Scientist: The target is an HTH gntR-type domain-containing protein from Gammaproteobacteria, possibly just one domain of it: MSSANSVSHEIARCLRNEILRGHYRVGERLSSERDLSTRFAASRGAVREALLQLEQLGIISIQPGGVRVQSINSASLAILGPLMALNELPDGSIVDQFLQVFGLLTSSTAKSSVEKASAEQLSHMQELVAKLAEQSEQSQLVQVMPIKLLEYMTGVDDNLVLRLIGNDLKEHFVEQMLKVGVKPQLQLEVGPKLFKALSLSLAQKNGDAAAKAFQEYFDQLRLSVMDALELKKENYSQA

The starting nanobody, numbered sequentially along its chain, is: DVQLVESGGGLVQPGGSLRLSCAASESIFGSSFPAWYRQGPGEQRELVAVIVGSSFTVYADSVKGRFTISRDNAKNMVYLLMSNLRPEDTAVYYCNRNILGPWGQGTQVTVSS

Modelled complex:
Amino acid sequence: MSSANSVSHEIARCLRNEILRGHYRVGERLSSERDLSTRFAASRGAVREALLQLEQLGIISIQPGGVRVQSINSASLAILGPLMALNELPDGSIVDQFLQVFGLLTSSTAKSSVEKASAEQLSHMQELVAKLAEQSEQSQLVQVMPIKLLEYMTGVDDNLVLRLIGNDLKEHFVEQMLKVGVKPQLQLEVGPKLFKALSLSLAQKNGDAAAKAFQEYFDQLRLSVMDALELKKENYSQA
Amino acid sequence: DVQLVESGGGLVQPGGSLRLSCAASESIFGSSFPAWYRQGPGEQRELVAVIVGSSFTVYADSVKGRFTISRDNAKNMVYLLMSNLRPEDTAVYYCNRNILGPWGQGTQVTVSS
Repeated sequence: MSSANSVSHEIARCLRNEILRGHYRVGERLSSERDLSTRFAASRGAVREALLQLEQLGIISIQPGGVRVQSINSASLAILGPLMALNELPDGSIVDQFLQVFGLLTSSTAKSSVEKASAEQLSHMQELVAKLAEQSEQSQLVQVMPIKLLEYMTGVDDNLVLRLIGNDLKEHFVEQMLKVGVKPQLQLEVGPKLFKALSLSLAQKNGDAAAKAFQEYFDQLRLSVMDALELKKENYSQA
Repeated sequence: DVQLVESGGGLVQPGGSLRLSCAASESIFGSSFPAWYRQGPGEQRELVAVIVGSSFTVYADSVKGRFTISRDNAKNMVYLLMSNLRPEDTAVYYCNRNILGPWGQGTQVTVSS
């Protein structure tokens, strides 16, 4: 991105957040390019570029009769990051829904990758599980995420659609959670339970068992994230 | 290629015990899941036990409490101690790190009533 984009990005960010906060009714006409140019003290070119960014998100429609706000329900997946960033802390219901979907995607990827795996690929998955099991025996690494295993499984699954969806979801969610300092604390038995289930599933090449193991893991991760988010809310209320 | 040699099988009465051994020609168990599998007459090969790292063991429900898997990395050996054997434990027993192979010849365990 060039530095010339910073003005248009600021205009787009401001209007996007107004739309996502519900400042406009669905179908409501936005101010003209000229009026927006005056409001933001910016060129009409910068305003046009900002409106194109919003149209690309699917939250406005640019028509000959003007620019109209569209329903958030028809918007691009790309609005999830902005939605989670609207306030100091992300909306808990959106975080919960995101984690539910991410768990389903990773479970599907785990099943398919184990079922497709060659002998060498299966052995490599086993090596990654063994490393995770060793790390979990050192209690200071309780929060060890199976990131390398999931990345490898995604490669074995070789499903471009799932990869693209997963990348987009992961990028927006992880960035926001790190920004607000939400650090989930998994119960000590969660890691060992996952590694036991994966040990069995990989040794048997049982994709259904691998999917179930990851689903149970992400269910616990989901609870831990929601608890951590609630604690952050309490701290903000007391400040 | 890694060669796997299973031994220690035999004929035993119900309630008896056997200790199976598995020798690998190379050090393949140090970084992986040593496991025991078995294949009964006309059946598919199935997992019996797996050991992950030094102490993390997992067993099939059918053998839990009766079988114990262990390893000796210095000797490239994996063991299966079988106790309270039942006729349904009759099978050829194999060691490996996953169900895809390569497989050794296995060792026959026969539990006769």

Colleague: Every structure and binding effect here comes from a computational prediction, not a measurement.

Scientist: What does I99L do in the binder's CDR3?

Colleague: It is strongly disfavored by the calculation. I99 makes a backbone-to-backbone hydrogen bond with target A203 and rests against Q204, while the variant has no reliable placement. Leucine is similarly hydrophobic but branches farther from the backbone, so shape may matter here.

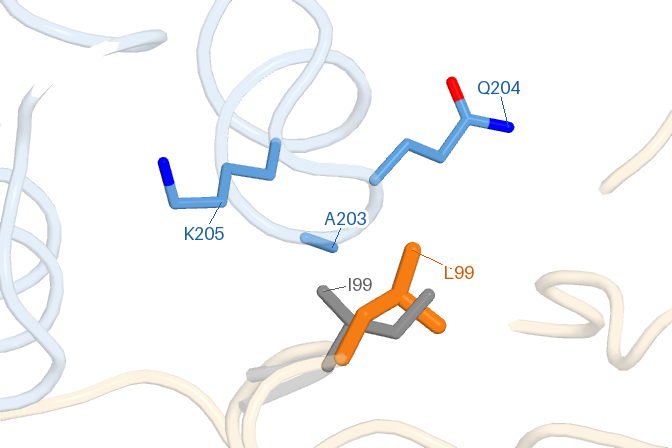
I99L near target A203, Q204 and K205, with the old side chain gray, the new one orange and target residues blue. Here and below, any dashes link polar atoms that lie close in one sampled model; some don't hold up in repeat predictions, and the text doesn't count them.

Scientist: And F33W/F56L/I99K?

Colleague: That is predicted to diminish binding sharply. In CDR1, F33 lies against target Q126, V129 and S199; in CDR2, F56 covers target P192, F195 and K196. Both rings and I99 change together, and with no dependable pose, no single substitution can be blamed.

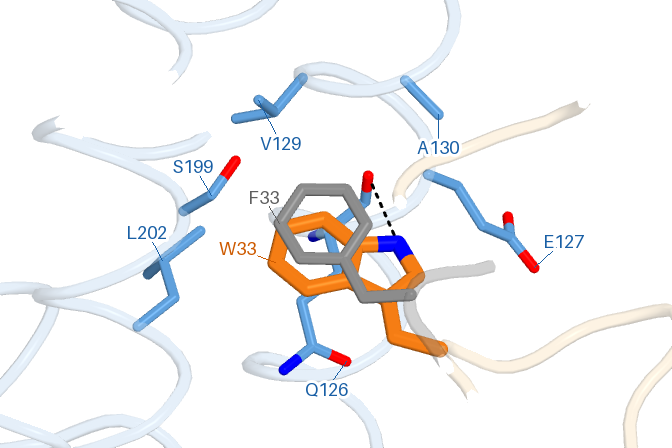
F33W beside target Q126, V129 and S199.

Scientist: What about V50P/N98S?

Colleague: The calculation heavily disfavors it. Binder V50, in CDR2, only grazes target S199 and L200, while CDR3's N98 leans on target L122. The variant's placement is uncertain. Proline could distort the strand, or serine could be too short, but the effects can't be separated.

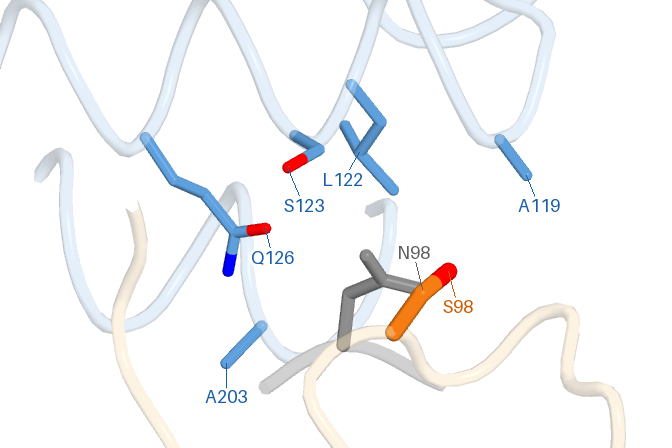
N98S near target A119, L122 and S123.

Scientist: How does S55W/F56L/N98D fare?

Colleague: It is predicted to diminish binding greatly. Binder S55, in CDR2, just brushes target E137. This variant adds bulk there, removes the F56 ring and puts a charge beside hydrophobic target L122. Any of these might explain why no clear pose emerges.

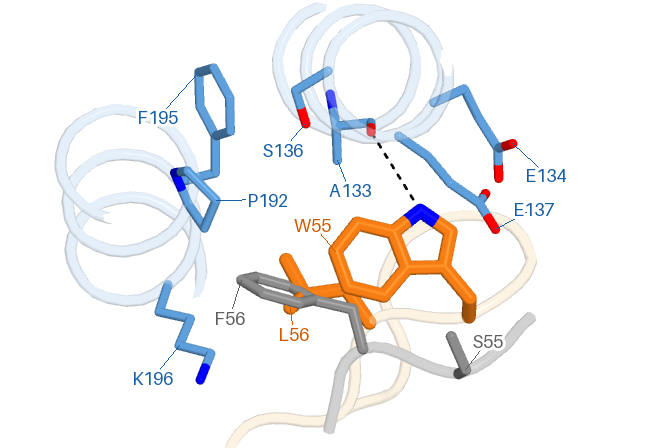
F56L and S55W near target E137, P192, F195 and K196.

Scientist: And F56Q/R97L?

Colleague: It is strongly disfavored, with no trustworthy pose. CDR3's R97 hydrogen-bonds to target Q126 through its backbone, which leucine could in principle also do. Polar glutamine seems a poor partner for target P192 and F195, though this pair doesn't isolate that effect.

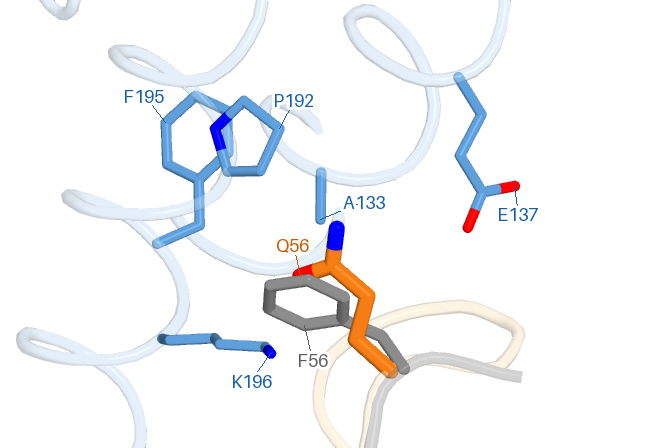
F56Q, laid onto the earlier design's pose, near target P192, F195 and K196.

Scientist: What happens with V52L in CDR2?

Colleague: It is predicted to diminish binding. V52 sits against target A130, and the leucine variant lacks a convincing placement. Such a small partner lets the helix come close, perhaps leaving little room for a longer side chain.

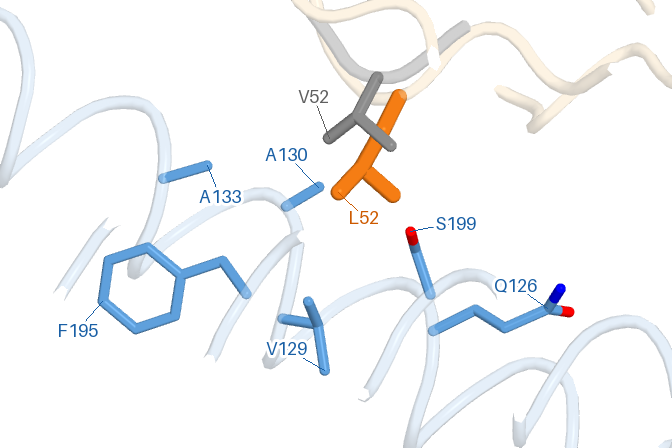
V52L near target V129, A130 and A133.

Scientist: What about F33W/F56W?

Colleague: The calculation disfavors it. Both positions stay aromatic, yet the phenylalanine contacts around target Q126 and F195 give way to an uncertain pose. Tryptophan may be too large at one site or both.

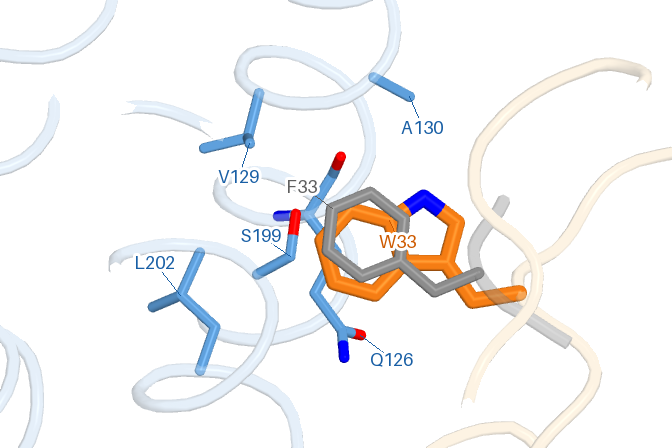
F33W near target Q126, V129, S199 and L202.

Scientist: And V58A in CDR2?

Colleague: It is favored by the calculation and becomes the best design so far. Alanine keeps valine's contacts with target K196 and L200, and binder V50 now settles against target S199. The smaller side chain plausibly lets this face of the nanobody sit closer to the helix.

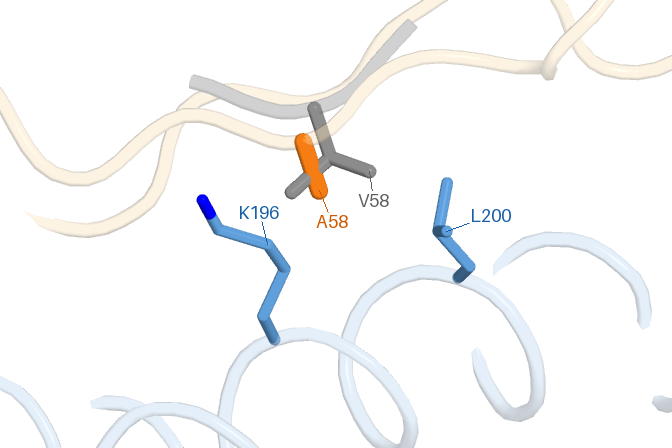
V58A beside target K196 and L200.

Scientist: With A58 in place, what does F33K do?

Colleague: It is predicted to diminish binding severely. The ring lay against target Q126 and S199, and with lysine no pose is dependable. A flexible, charged chain probably can't replace a flat hydrophobic surface between the helices.

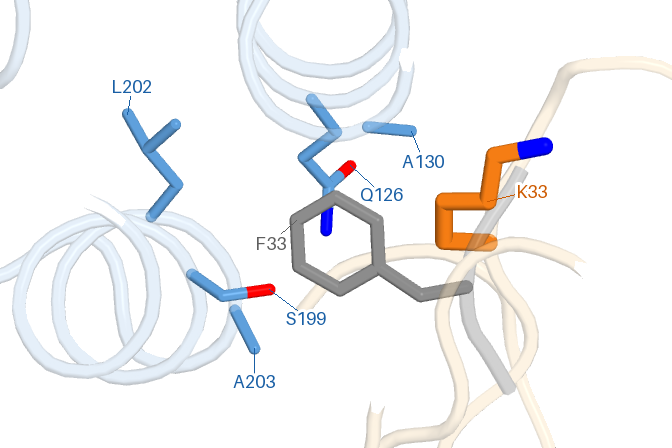
F33K near target Q126, S199 and L202.

Scientist: How about F29S/P34L/I99P?

Colleague: That is predicted to boost binding, so all three are carried forward. CDR1 positions 29 and 34 make no lasting target contact before or after. Proline gives up the backbone hydrogen bond to target A203 but nestles against L122, A203, Q204 and K205, while binder F33 gains target L202. Proline and isoleucine both restrict the backbone more than leucine does, which may suit this position, but the gain belongs to the whole set.

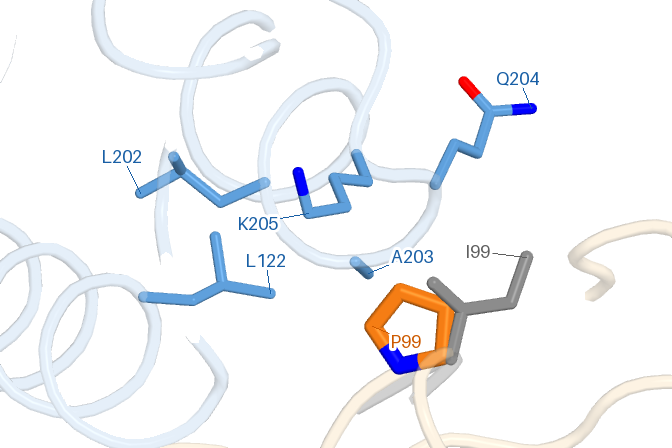
I99P among target L122, A203, Q204 and K205.

Scientist: And S32K/G101L?

Colleague: The calculation favors it, making it the best design so far. In CDR1, position 32 trades target E127 for A130, presumably using lysine's hydrocarbon stretch. In CDR3, L101 skims target A119, where glycine had no stable contact. Binder N98 gains a hydrogen bond to target S123, and binder L100 reaches target S118, while F33 loses target L202 and P99 loses target Q204 and K205. CDR3 may be shifting toward the S123 helix, though neither substitution is isolated.

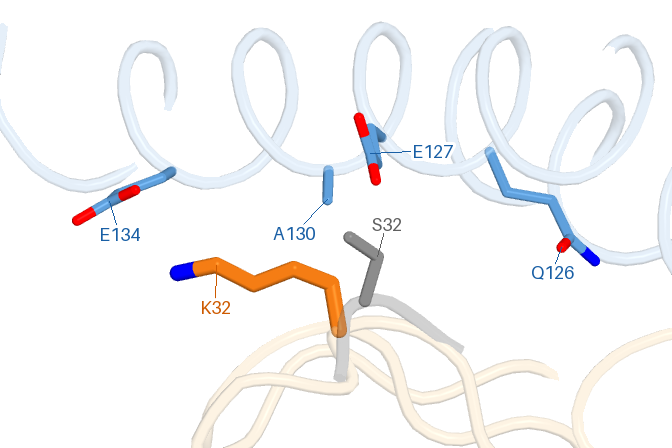
S32K near target E127, A130 and E134.

Scientist: What does G53A/S54K do in CDR2?

Colleague: Predicted binding is about unchanged, so it isn't kept. Alanine's methyl reaches target E134, which glycine didn't contact, while position 54 stays clear of the target with either side chain.

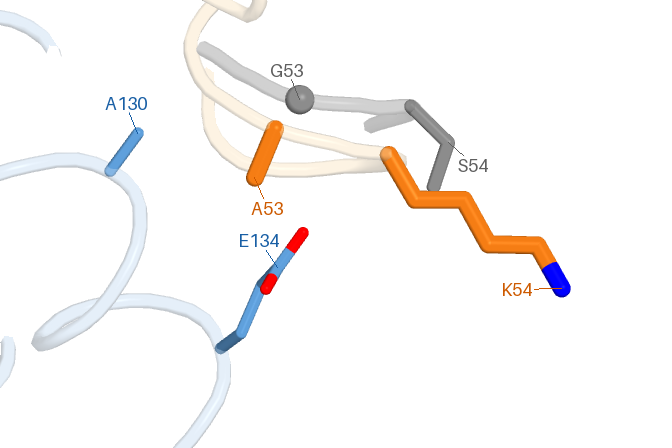
G53A and S54K near target A130 and E134.

Scientist: And G30N/G53A?

Colleague: The calculation is essentially indifferent. CDR1 position 30 makes no lasting contact either way. Binder A53 again meets target E134, and binder S55 and the F56 backbone gain hydrogen bonds to target E137, but K32 loses target A130. Those changes may offset each other.

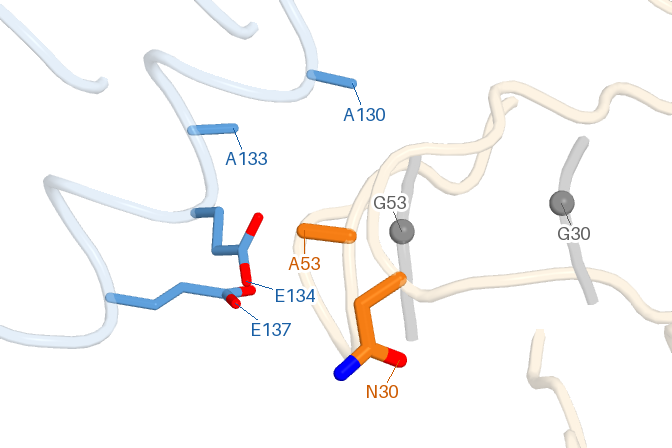
G53A and G30N near target A130, E134 and E137.

Scientist: What about I28L/G53A?

Colleague: It too is predicted to leave binding much the same, and isn't kept. CDR1 position 28 remains off the interface. The E134 contact and E137 hydrogen bonds recur, and binder V50 gains target L200, while K32 again leaves target A130. New hydrogen bonds alone don't guarantee a predicted gain.

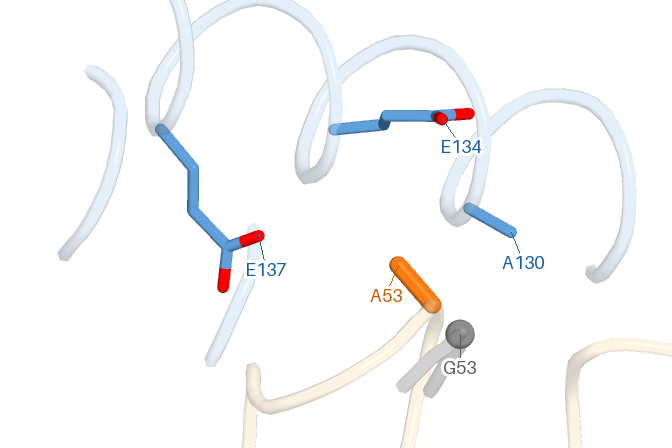
G53A near target A130, E134 and E137.

Scientist: And V50A?

Colleague: It is disfavored by the calculation. V50 rests on target S199, and alanine loses that contact, although binder P99 regains target Q204. Unlike at position 58, trimming valine here probably leaves a gap.

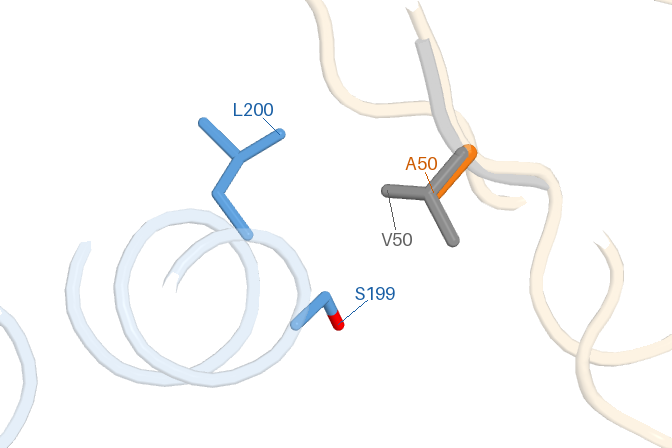
V50A beside target S199 and L200.

Scientist: Which design comes out best overall?

Colleague: The one carrying F29S/S32K/P34L/V58A/I99P/G101L. It is strongly favored over the start, with a moderately confident predicted interface: DVQLVESGGGLVQPGGSLRLSCAASESISGSKFLAWYRQGPGEQRELVAVIVGSSFTAYADSVKGRFTISRDNAKNMVYLLMSNLRPEDTAVYYCNRNPLLPWGQGTQVTVSS

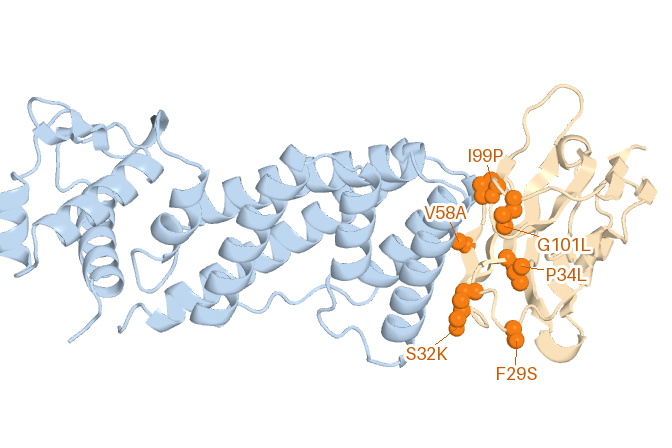
The whole final complex, with the target pale blue, the binder pale orange and side chains that differ from the start as orange spheres.

Scientist: So what does this target want from a binder?

Colleague: The predictions favor close, largely hydrophobic packing on the helices around target Q126 and S199. The binder's F33 covers target Q126, S199 and A203, and its F56 covers target A133, E137, P192, F195 and K196. Valine suits binder positions 50 and 52, and alanine suits 58. In the framework, L47 meets target L200, A203 and Q204, and Y37 hydrogen-bonds to the A203 backbone, though neither is varied.

In CDR3, the favored arrangement has the R97 backbone bonded to target Q126, N98 bonded to target S123 and the A119 backbone, and P99 and L100 against target L122. P99, like K32 and L101, is supported only in combination.

The predictions argue against lysine at binder position 33, leucine at 52 or 99, and alanine at 50. Every variant replacing F56 is also disfavored, though always alongside other substitutions. Side-chain size and shape seem to matter more here than extra contacts at the edge.